A binder for this site on the Olsenella DUF7674 family protein had to cover aromatic and aliphatic side chains scattered among many acidic ones. Burying a nonpolar surface is usually rewarding, but pulling water away from a charge is costly unless a polar partner takes its place.

Target sequence: MLLEVFRSKESELNEGLLGSFPEIKSEFESYVSWQDGMETGAFLTYGDVFRSHVERALTTGDSVFHERTADFIENLFLTGDDYATSVVYVGVLEGLKADCDNEKVRAFLKPVTRKQFEELVY

Starting nanobody (VHH): EVQLVESGGGLVQAGESLRLSCAASGSIFRILEMGWYRQPPGKQREGVAAIYVFDIIMYAESVKGRFAISKANAKNTVYLQMNSLRPEDTAVYYCKVEVPHAGYWGQGTQVTVSS

Predicted structure:
């Protein structure tokens, strides 16, 4: 079955992100205010807002944030929704692989996510 | 910076076809989405069809089976073949191209379907 209106899919992912990570709300709102608000492309919000928080947490050693991140993105992969999994893969994992200590990233990821991360090529 | 050139709109009768084109140019190293959105008179903009990274294609339920989205990667161009047009397809159609860090919208092209 082909999926419905893309705007609702992007809003759904953005709402889920803020629901799981209310502490990013201020930066999220600032980021989307000059764009399409809650309908801003999830590749952009996950890539430019969420991932930057993940990277900062790696730098500060915030293991609680990492554990919450790992659960959140593992659950998105487990949905099997191609759009959601592509957002995580491209918006989050590719950037972490390129910019972070890969052993530290691998260490906090859950099984499905870790496999996807390990299969990334430069 | 990315620039979009849309073409192909117009006035047609119900049951007829139109083909929209949108060519992207500028600094493009990766495309995350190429798609078509529309704004019917007096309504909010809604998604019609898109091709995402990894060639994931999505259609609005109202156009499924009637519209076909395609792309020409060598030209950074996305197309929308609109068949069996209905008066409710009347809208301004916008091209959207999303790259890392930014999304770009075309100026819009009017499609009017008379009964």
């Amino acid at each position: 079955m082909l999926l419905e209106v893309f705007r609702s899919k992007e809003s759904e992912l953005n709402e889920g992100l803020l629901g799981s990570f209310p502490e990013i709300k201020s930066e999220f709102e600032s980021y989307v205010s000059w764009q399409d608000g809650m309908e801003t492309g999830a590749f952009l919000t996950y890539g430019d807002v969420f991932r930057s928080h993940v990277e900062r947490a790696l730098t500060t050693g915030d293991s609680v944030f990492h554990e919450r991140t790992a659960d959140f993105i593992e659950n998105l992969f487990l949905t099997g929704d191609d759009y959601a999994t592509s957002v995580v893969y491209v918006g989050v994992l590719e950037g972490l692989k390129a910019d972070c200590d890969n052993e530290k990233v691998r260490a906090f990821l859950k099984p499905v996510t870790r496999k996807q991360f390990e299969e990334l090529v430069y | 910076e990315v620039q979009l050139v849309e073409s192909g709109g117009g006035l047609v009768q119900a049951g007829e076809s139109l083909r929209l084109s949108c060519a992207a140019s500028g600094s493009i190293f990766r495309i995350l989405e190429m798609g078509w959105y529309r704004q019917p008179p007096g309504k909010q903009r809604e998604g019609v069809a898109a091709i995402y990274v990894f060639d994931i294609i999505m259609y609005a339920e109202s156009v499924k089976g009637r519209f076909a989205i395609s792309k020409a990667n060598a030209k950074n161009t996305v197309y929308l073949q609109m068949n069996s047009l209905r008066p409710e397809d009347t809208a301004v159609y916008y091209c959207k191209v999303e790259v890392p860090h930014a999304g770009y919208w075309g100026q819009g092209t009017q499609v009017t379907v008379s009964s």

All structures and binding effects described here were computed by a prediction model, and none was measured in a laboratory. Residues are numbered sequentially along each chain, without an antibody numbering scheme. Every mutation was made in the binder, and each mutant was compared with its parent, the best design up to that point.

## Mutant 1: R30Y+F54Y+I57V+H101I

Computed binding went down sharply with R30Y+F54Y+I57V+H101I, spread over all three CDRs. In the parent, binder R30 formed a salt bridge with target E94, F54 lay against target S86, Y89 and V90, and H101 hydrogen-bonded to target D48. Binder I57 had no consistent partner. The mutant could not be placed reliably on the target, and no single mutation could be blamed.

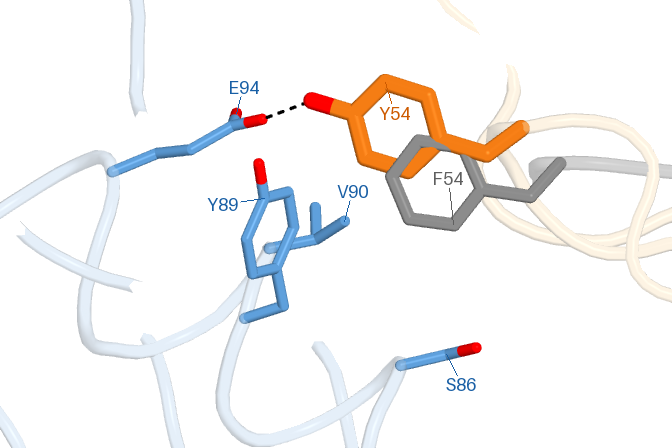
F54Y is shown with the old side chain in gray, the new one in orange, and target S86, Y89, V90 and E94 in blue. The close-ups each come from a single predicted structure, whose polar contacts are dashed; a bond that most other predictions lack is treated as absent in the text.

## Mutant 2: Y52E+F54A+E98K+A102G

The calculation strongly disfavored Y52E+F54A+E98K+A102G. In CDR2, Y52 had rested on target F6 and Y83, while in CDR3, E98 had contacted target L44 and A102 had grazed it. No dependable pose remained. Removing the binder's rings at 52 and 54 plausibly cost nonpolar contact, though the charge reversal at 98 may also have mattered.

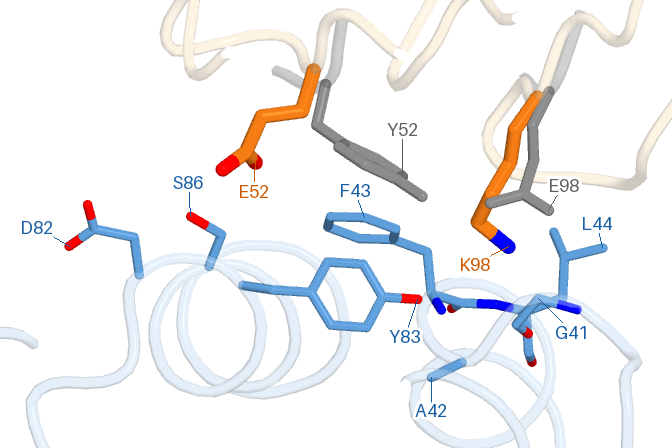
Y52E and E98K are overlaid on the parent's pose beside target F43, L44, D82 and Y83.

## Mutant 3: A50D

A50D, in CDR2, was predicted to stabilize the complex. The alanine had touched target F6, whereas the aspartate formed a salt bridge with target K9. The pose shifted: binder E33 also paired with that lysine, and Y52 reached target D82 and hydrogen-bonded to the backbone of target Y83, which lost its contact with binder M58. Complementing a positive charge on this mostly acidic surface probably drove the gain. This mutant became the parent.

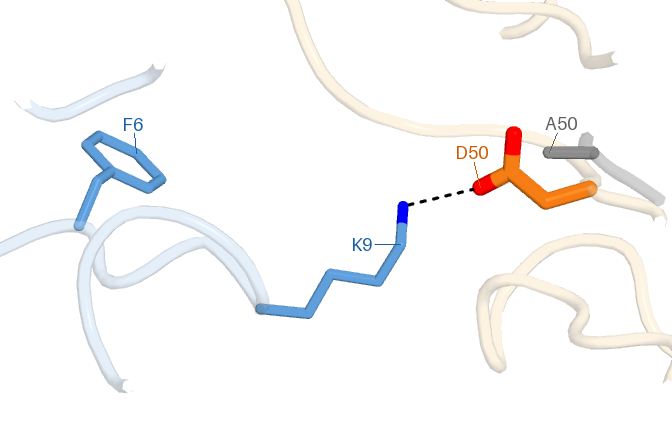
A50D is shown with target F6 and K9.

## Mutant 4: E33R+D50N+F54N+E98P

Predicted affinity fell steeply with E33R+D50N+F54N+E98P. The binder gave up both acids that had paired with target K9, the ring covering target Y89 and V90, and the glutamate beside target L44. An arginine at CDR1 position 33 might have repelled the lysine, but the pose was unreliable and the effects could not be separated.

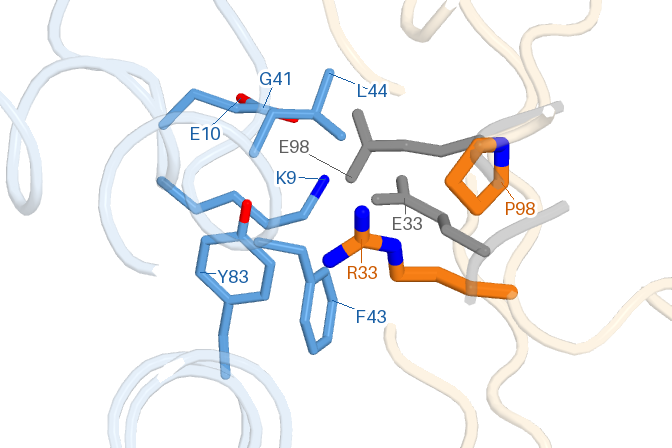
E33R and E98P are superimposed on the parent's pose near target K9, E10, F43 and L44.

## Mutant 5: R30N+V53L+H101N+A102Y

R30N+V53L+H101N+A102Y was predicted to destabilize the complex severely. In the parent, R30 paired with target E94, V53 sat on target F43 and V90, H101 bonded to target D48, and A102 brushed target L44. Lost charge or added bulk could have been responsible, but the model offered no credible arrangement to inspect.

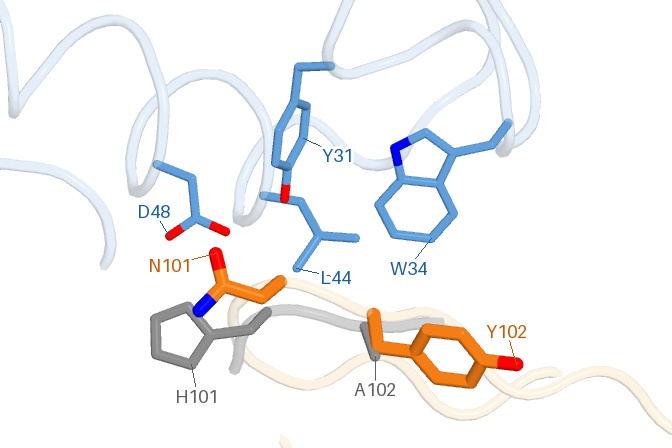
H101N and A102Y are laid onto the parent's pose with target Y31, W34, L44 and D48.

## Mutant 6: M58L

M58L left computed binding essentially unchanged. Both methionine and leucine leaned on target K9, suggesting that either nonpolar side chain could serve at this CDR2 position. The parent kept its methionine.

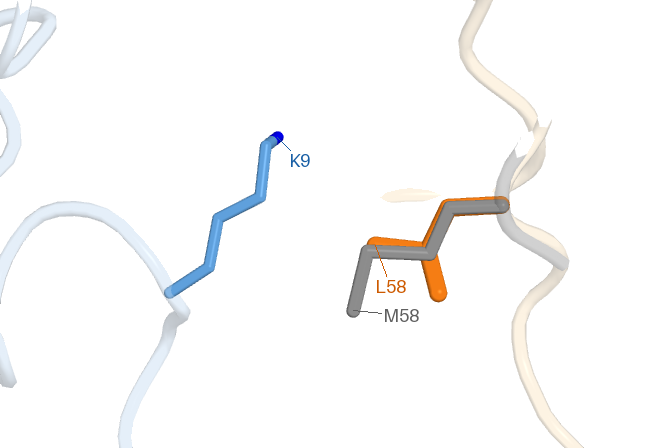
M58L is shown beside target K9.

## Mutant 7: R30Y

On its own, R30Y was heavily disfavored by the calculation. It removed the CDR1 salt bridge to target E94, and the binder's placement became uncertain. Tyrosine can donate a hydrogen bond but cannot supply arginine's positive charge. A need for that charge would also fit mutants 1 and 5, which both lacked it.

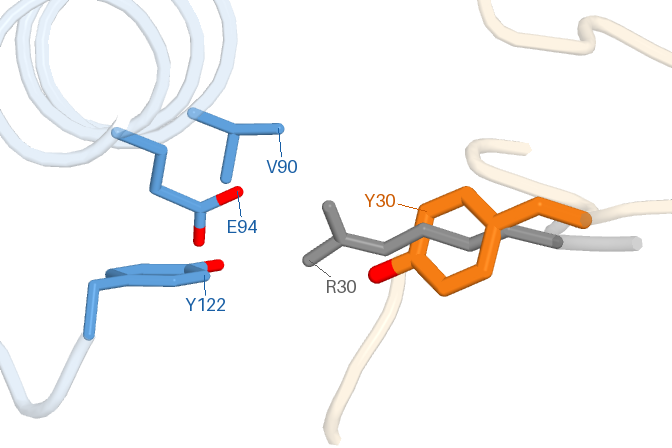
R30Y is overlaid on the parent's pose near target V90, E94 and Y122.

## Mutant 8: E98D

Predicted affinity held about level with E98D in CDR3. The shorter acid still touched target L44. Elsewhere, binder E33 gained packing and a hydrogen bond with target Y83, and binder K96 paired with target D36. These extra contacts brought no clear benefit, and the mutation was not kept.

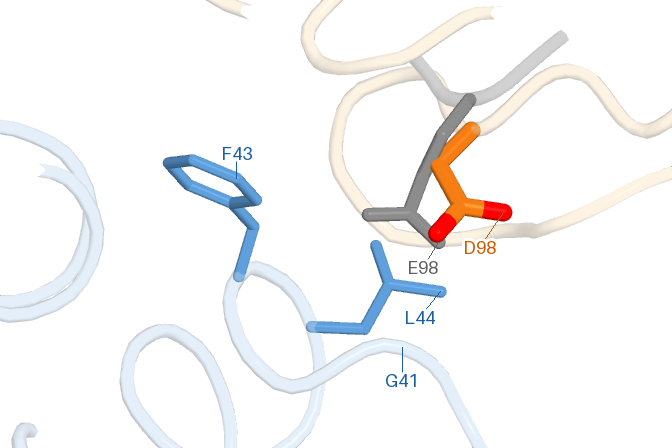
E98D is shown with target G41, F43 and L44.

## Mutant 9: D50H

With D50H, computed binding went far down. Histidine made no lasting target contact, and target K9 lost its salt bridges to both binder positions 50 and 33. Binder Y52 traded its contacts with target D82 and the Y83 backbone for a hydrogen bond to target E10, while M58 returned to target Y83. Much of mutant 3's rearrangement was thus undone, supporting a role for negative charge at 50.

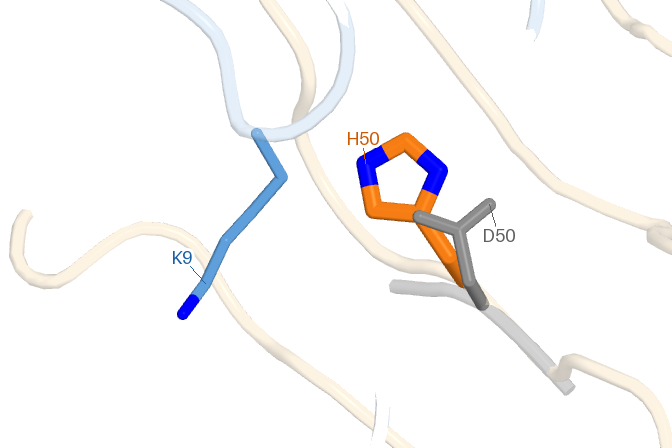
D50H is shown next to target K9.

## Mutant 10: L32P

L32P, in CDR1, was predicted to destabilize the complex greatly. Leucine had covered target F43, and the proline mutant had no trustworthy pose. Proline has less reach and constrains the backbone, so lost packing and a distorted loop were both possible causes.

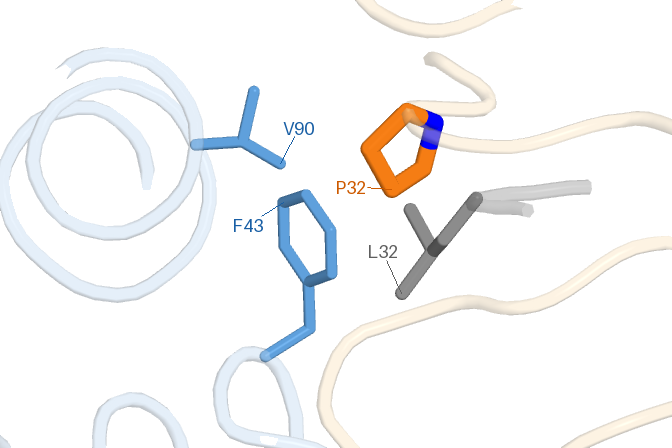
L32P is shown with target F43 and V90.

## Mutant 11: I56R

The calculation strongly disfavored I56R in CDR2. Isoleucine had rested against target D82, so arginine might have seemed a natural partner, yet the model settled on no clear binding mode. Perhaps the long, charged side chain did not fit where the compact one had. A nearby acid does not guarantee a salt bridge.

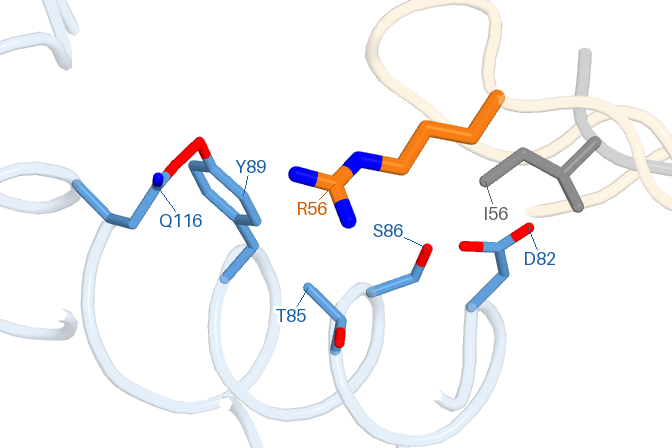
I56R is shown among target D82, T85, S86 and Y89.

## Mutant 12: Y52L

Predicted affinity rose with Y52L. The CDR2 tyrosine had touched target F43, D82, Y83 and S86 and hydrogen-bonded to the Y83 backbone, whereas leucine contacted only target Y83. Binder M58 regained target Y83, and E98 reached target G41. The contacts did not readily explain the gain, although a smaller side chain may have let its neighbors settle. Y52L joined A50D in the parent.

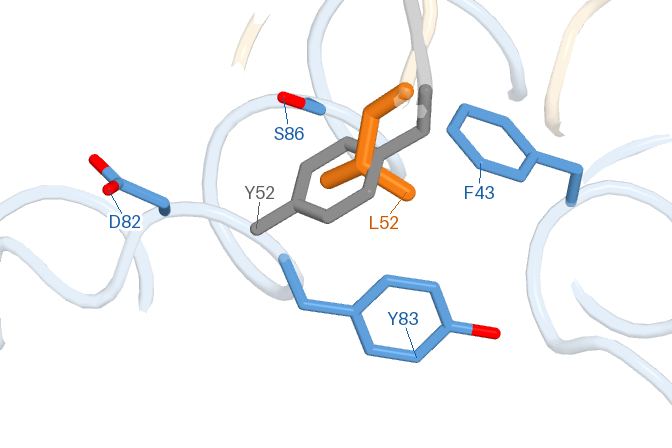
Y52L is shown with target F43, D82, Y83 and S86.

## Mutant 13: V53N

V53N sent computed binding sharply down. The CDR2 valine had nestled against target F43 and V90, and the mutant could not be positioned with confidence. Those nonpolar side chains probably offered an amide little to replace its hydrogen bonds with water.

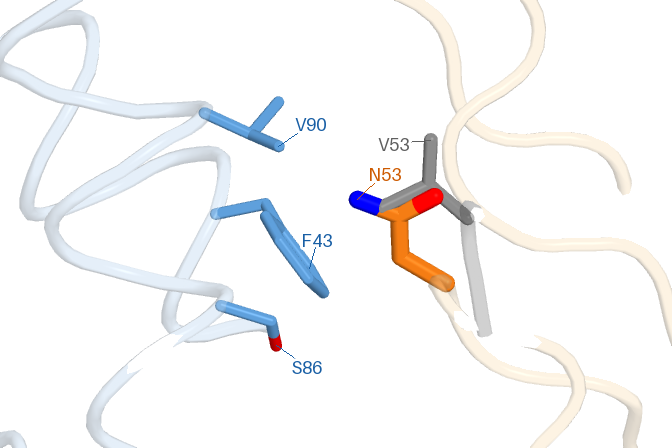
V53N is shown beside target F43, S86 and V90.

## Mutant 14: H101N

H101N, in CDR3, was disfavored by the calculation. Asparagine preserved histidine's hydrogen bond to target D48, so the contacts left the decline unexplained. The larger ring may have offered better geometry or coverage.

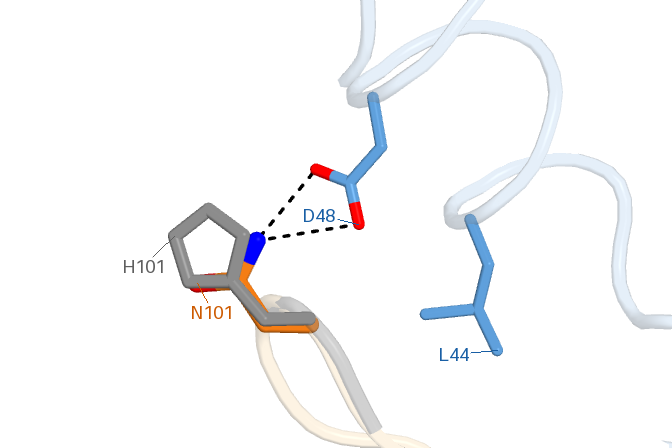
H101N is shown with target L44 and D48.

## Mutant 15: V53I+F54Y+E98I+G103Q

Computed binding went up with V53I+F54Y+E98I+G103Q. In CDR2, I53 stayed on target F43 and V90, while Y54 kept the packing on target Y89 and V90 and added a hydrogen bond to target E94. In CDR3, I98 lost contact with target G41 but gave target L44 a nonpolar partner. Binder G103 had only skimmed that leucine, whereas glutamine pressed against it and hydrogen-bonded to target D36 and the G41 backbone.

Adding polar bonds while preserving packing was a plausible explanation, but no mutation could be credited alone. F54Y had also appeared in mutant 1, a reminder that a combination's result need not apply to each member. All four mutations were carried forward.

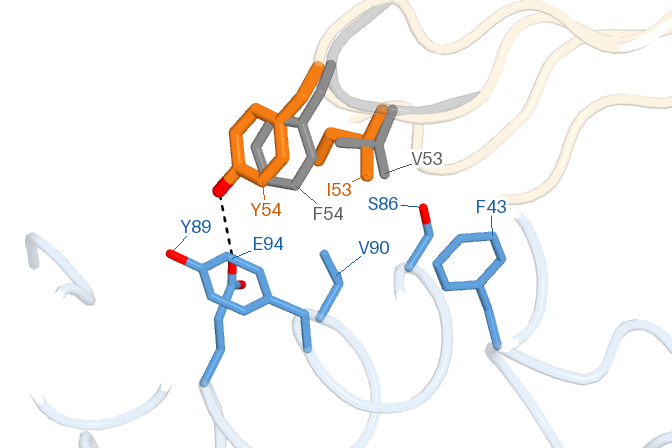
F54Y and V53I are shown with target F43, Y89, V90 and E94.

## Mutant 16: L32K

L32K caused a large fall in predicted affinity. Lysine still touched target F43 and also reached V90, but binder I53 lost its contact with target F43. Placing a charge on this nonpolar patch was probably costly. Together with L32P, this suggested that the position suited a sizable, uncharged aliphatic side chain.

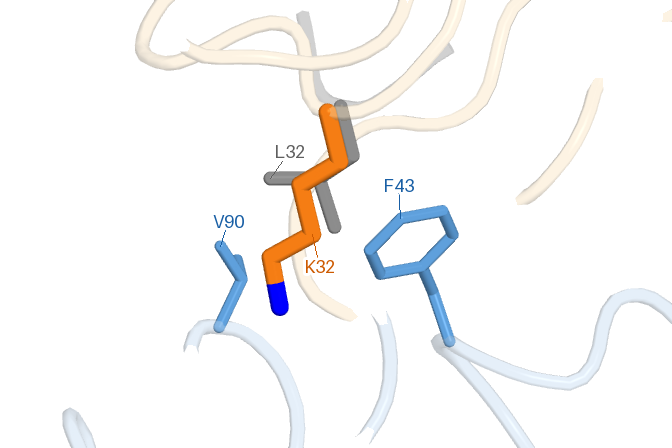
L32K is shown against target F43 and V90.

## Mutant 17: Q103L

Q103L was predicted to destabilize the complex severely. Leucine maintained contact with target L44 but could not reproduce glutamine's hydrogen bonds to target D36 and the G41 backbone. This single change implied that the amide mattered in the parent, beyond merely filling space.

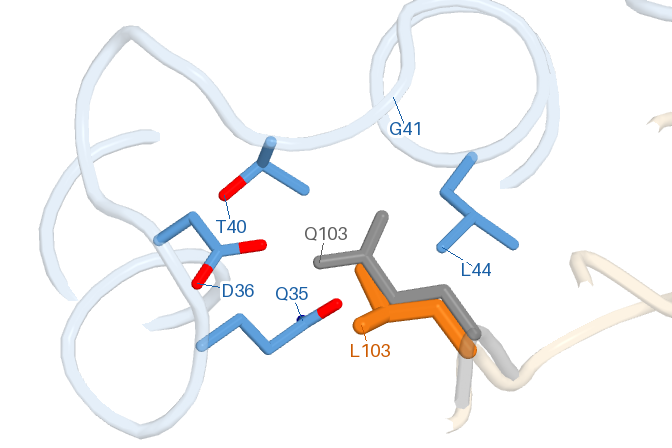
Q103L is shown with target D36, G41 and L44.

## Mutant 18: K96F

Predicted affinity fell with K96F at the base of CDR3. Lysine formed a salt bridge with target E10 in this parent, whereas phenylalanine found no regular partner on the target. The lost charge pair was the likely cause, and lysine was retained.

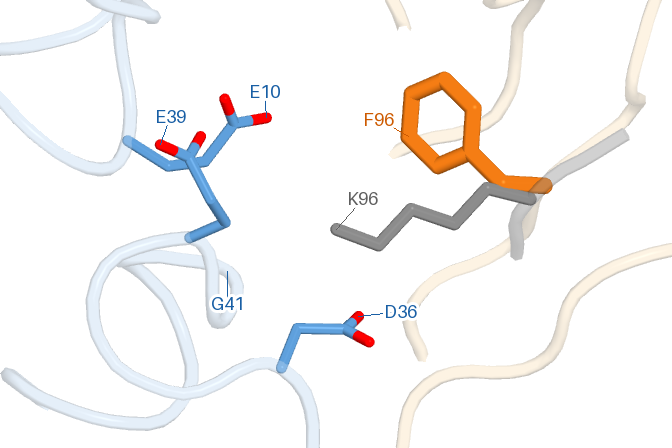
K96F is shown near target E10, D36, E39 and G41.

## What the predictions favored

The best design was mutant 15, carrying A50D+Y52L+V53I+F54Y+E98I+G103Q. The calculation strongly favored it over the starting nanobody and modelled its interface with confidence.

Final sequence: EVQLVESGGGLVQAGESLRLSCAASGSIFRILEMGWYRQPPGKQREGVADILIYDIIMYAESVKGRFAISKANAKNTVYLQMNSLRPEDTAVYYCKVIVPHAQYWGQGTQVTVSS

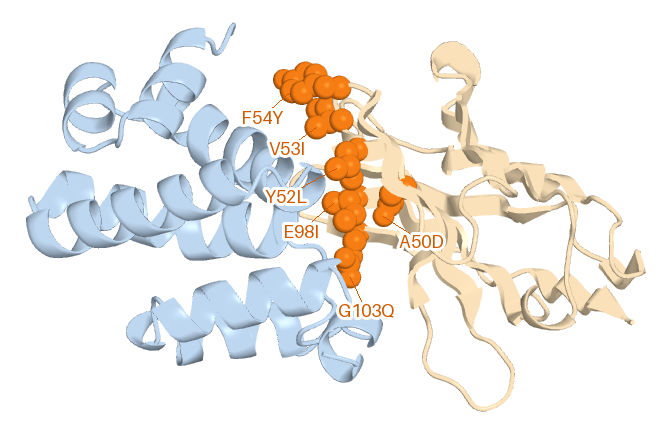
The whole final complex is shown with the target in pale blue, the binder in pale orange, and side chains that differ from the start as orange spheres.

The predictions favored a nonpolar center, with binder L32 and I53 on target F43, L52 and M58 on target Y83, and the ring of Y54 on target Y89 and V90. Binder I98 met target L44, although its own contribution was never isolated.

Around that center, they favored locally matched charges: binder acids at 33 and 50 for target K9, arginine at 30 for target E94, and lysine at 96 for target E10. Hydrogen bonds ran from Y54 to target E94, from H101 to target D48, and from Q103 to target D36 and G41. The binder's framework also took part, with Y37 engaging target K9 and E10, and R45 and W105 engaging target D36.

The predictions argued against removing these charge pairs, introducing proline or lysine at binder position 32, and placing asparagine at 53 or 101 or arginine at 56. They also disfavored replacing the amide at 103 with a side chain that could only pack.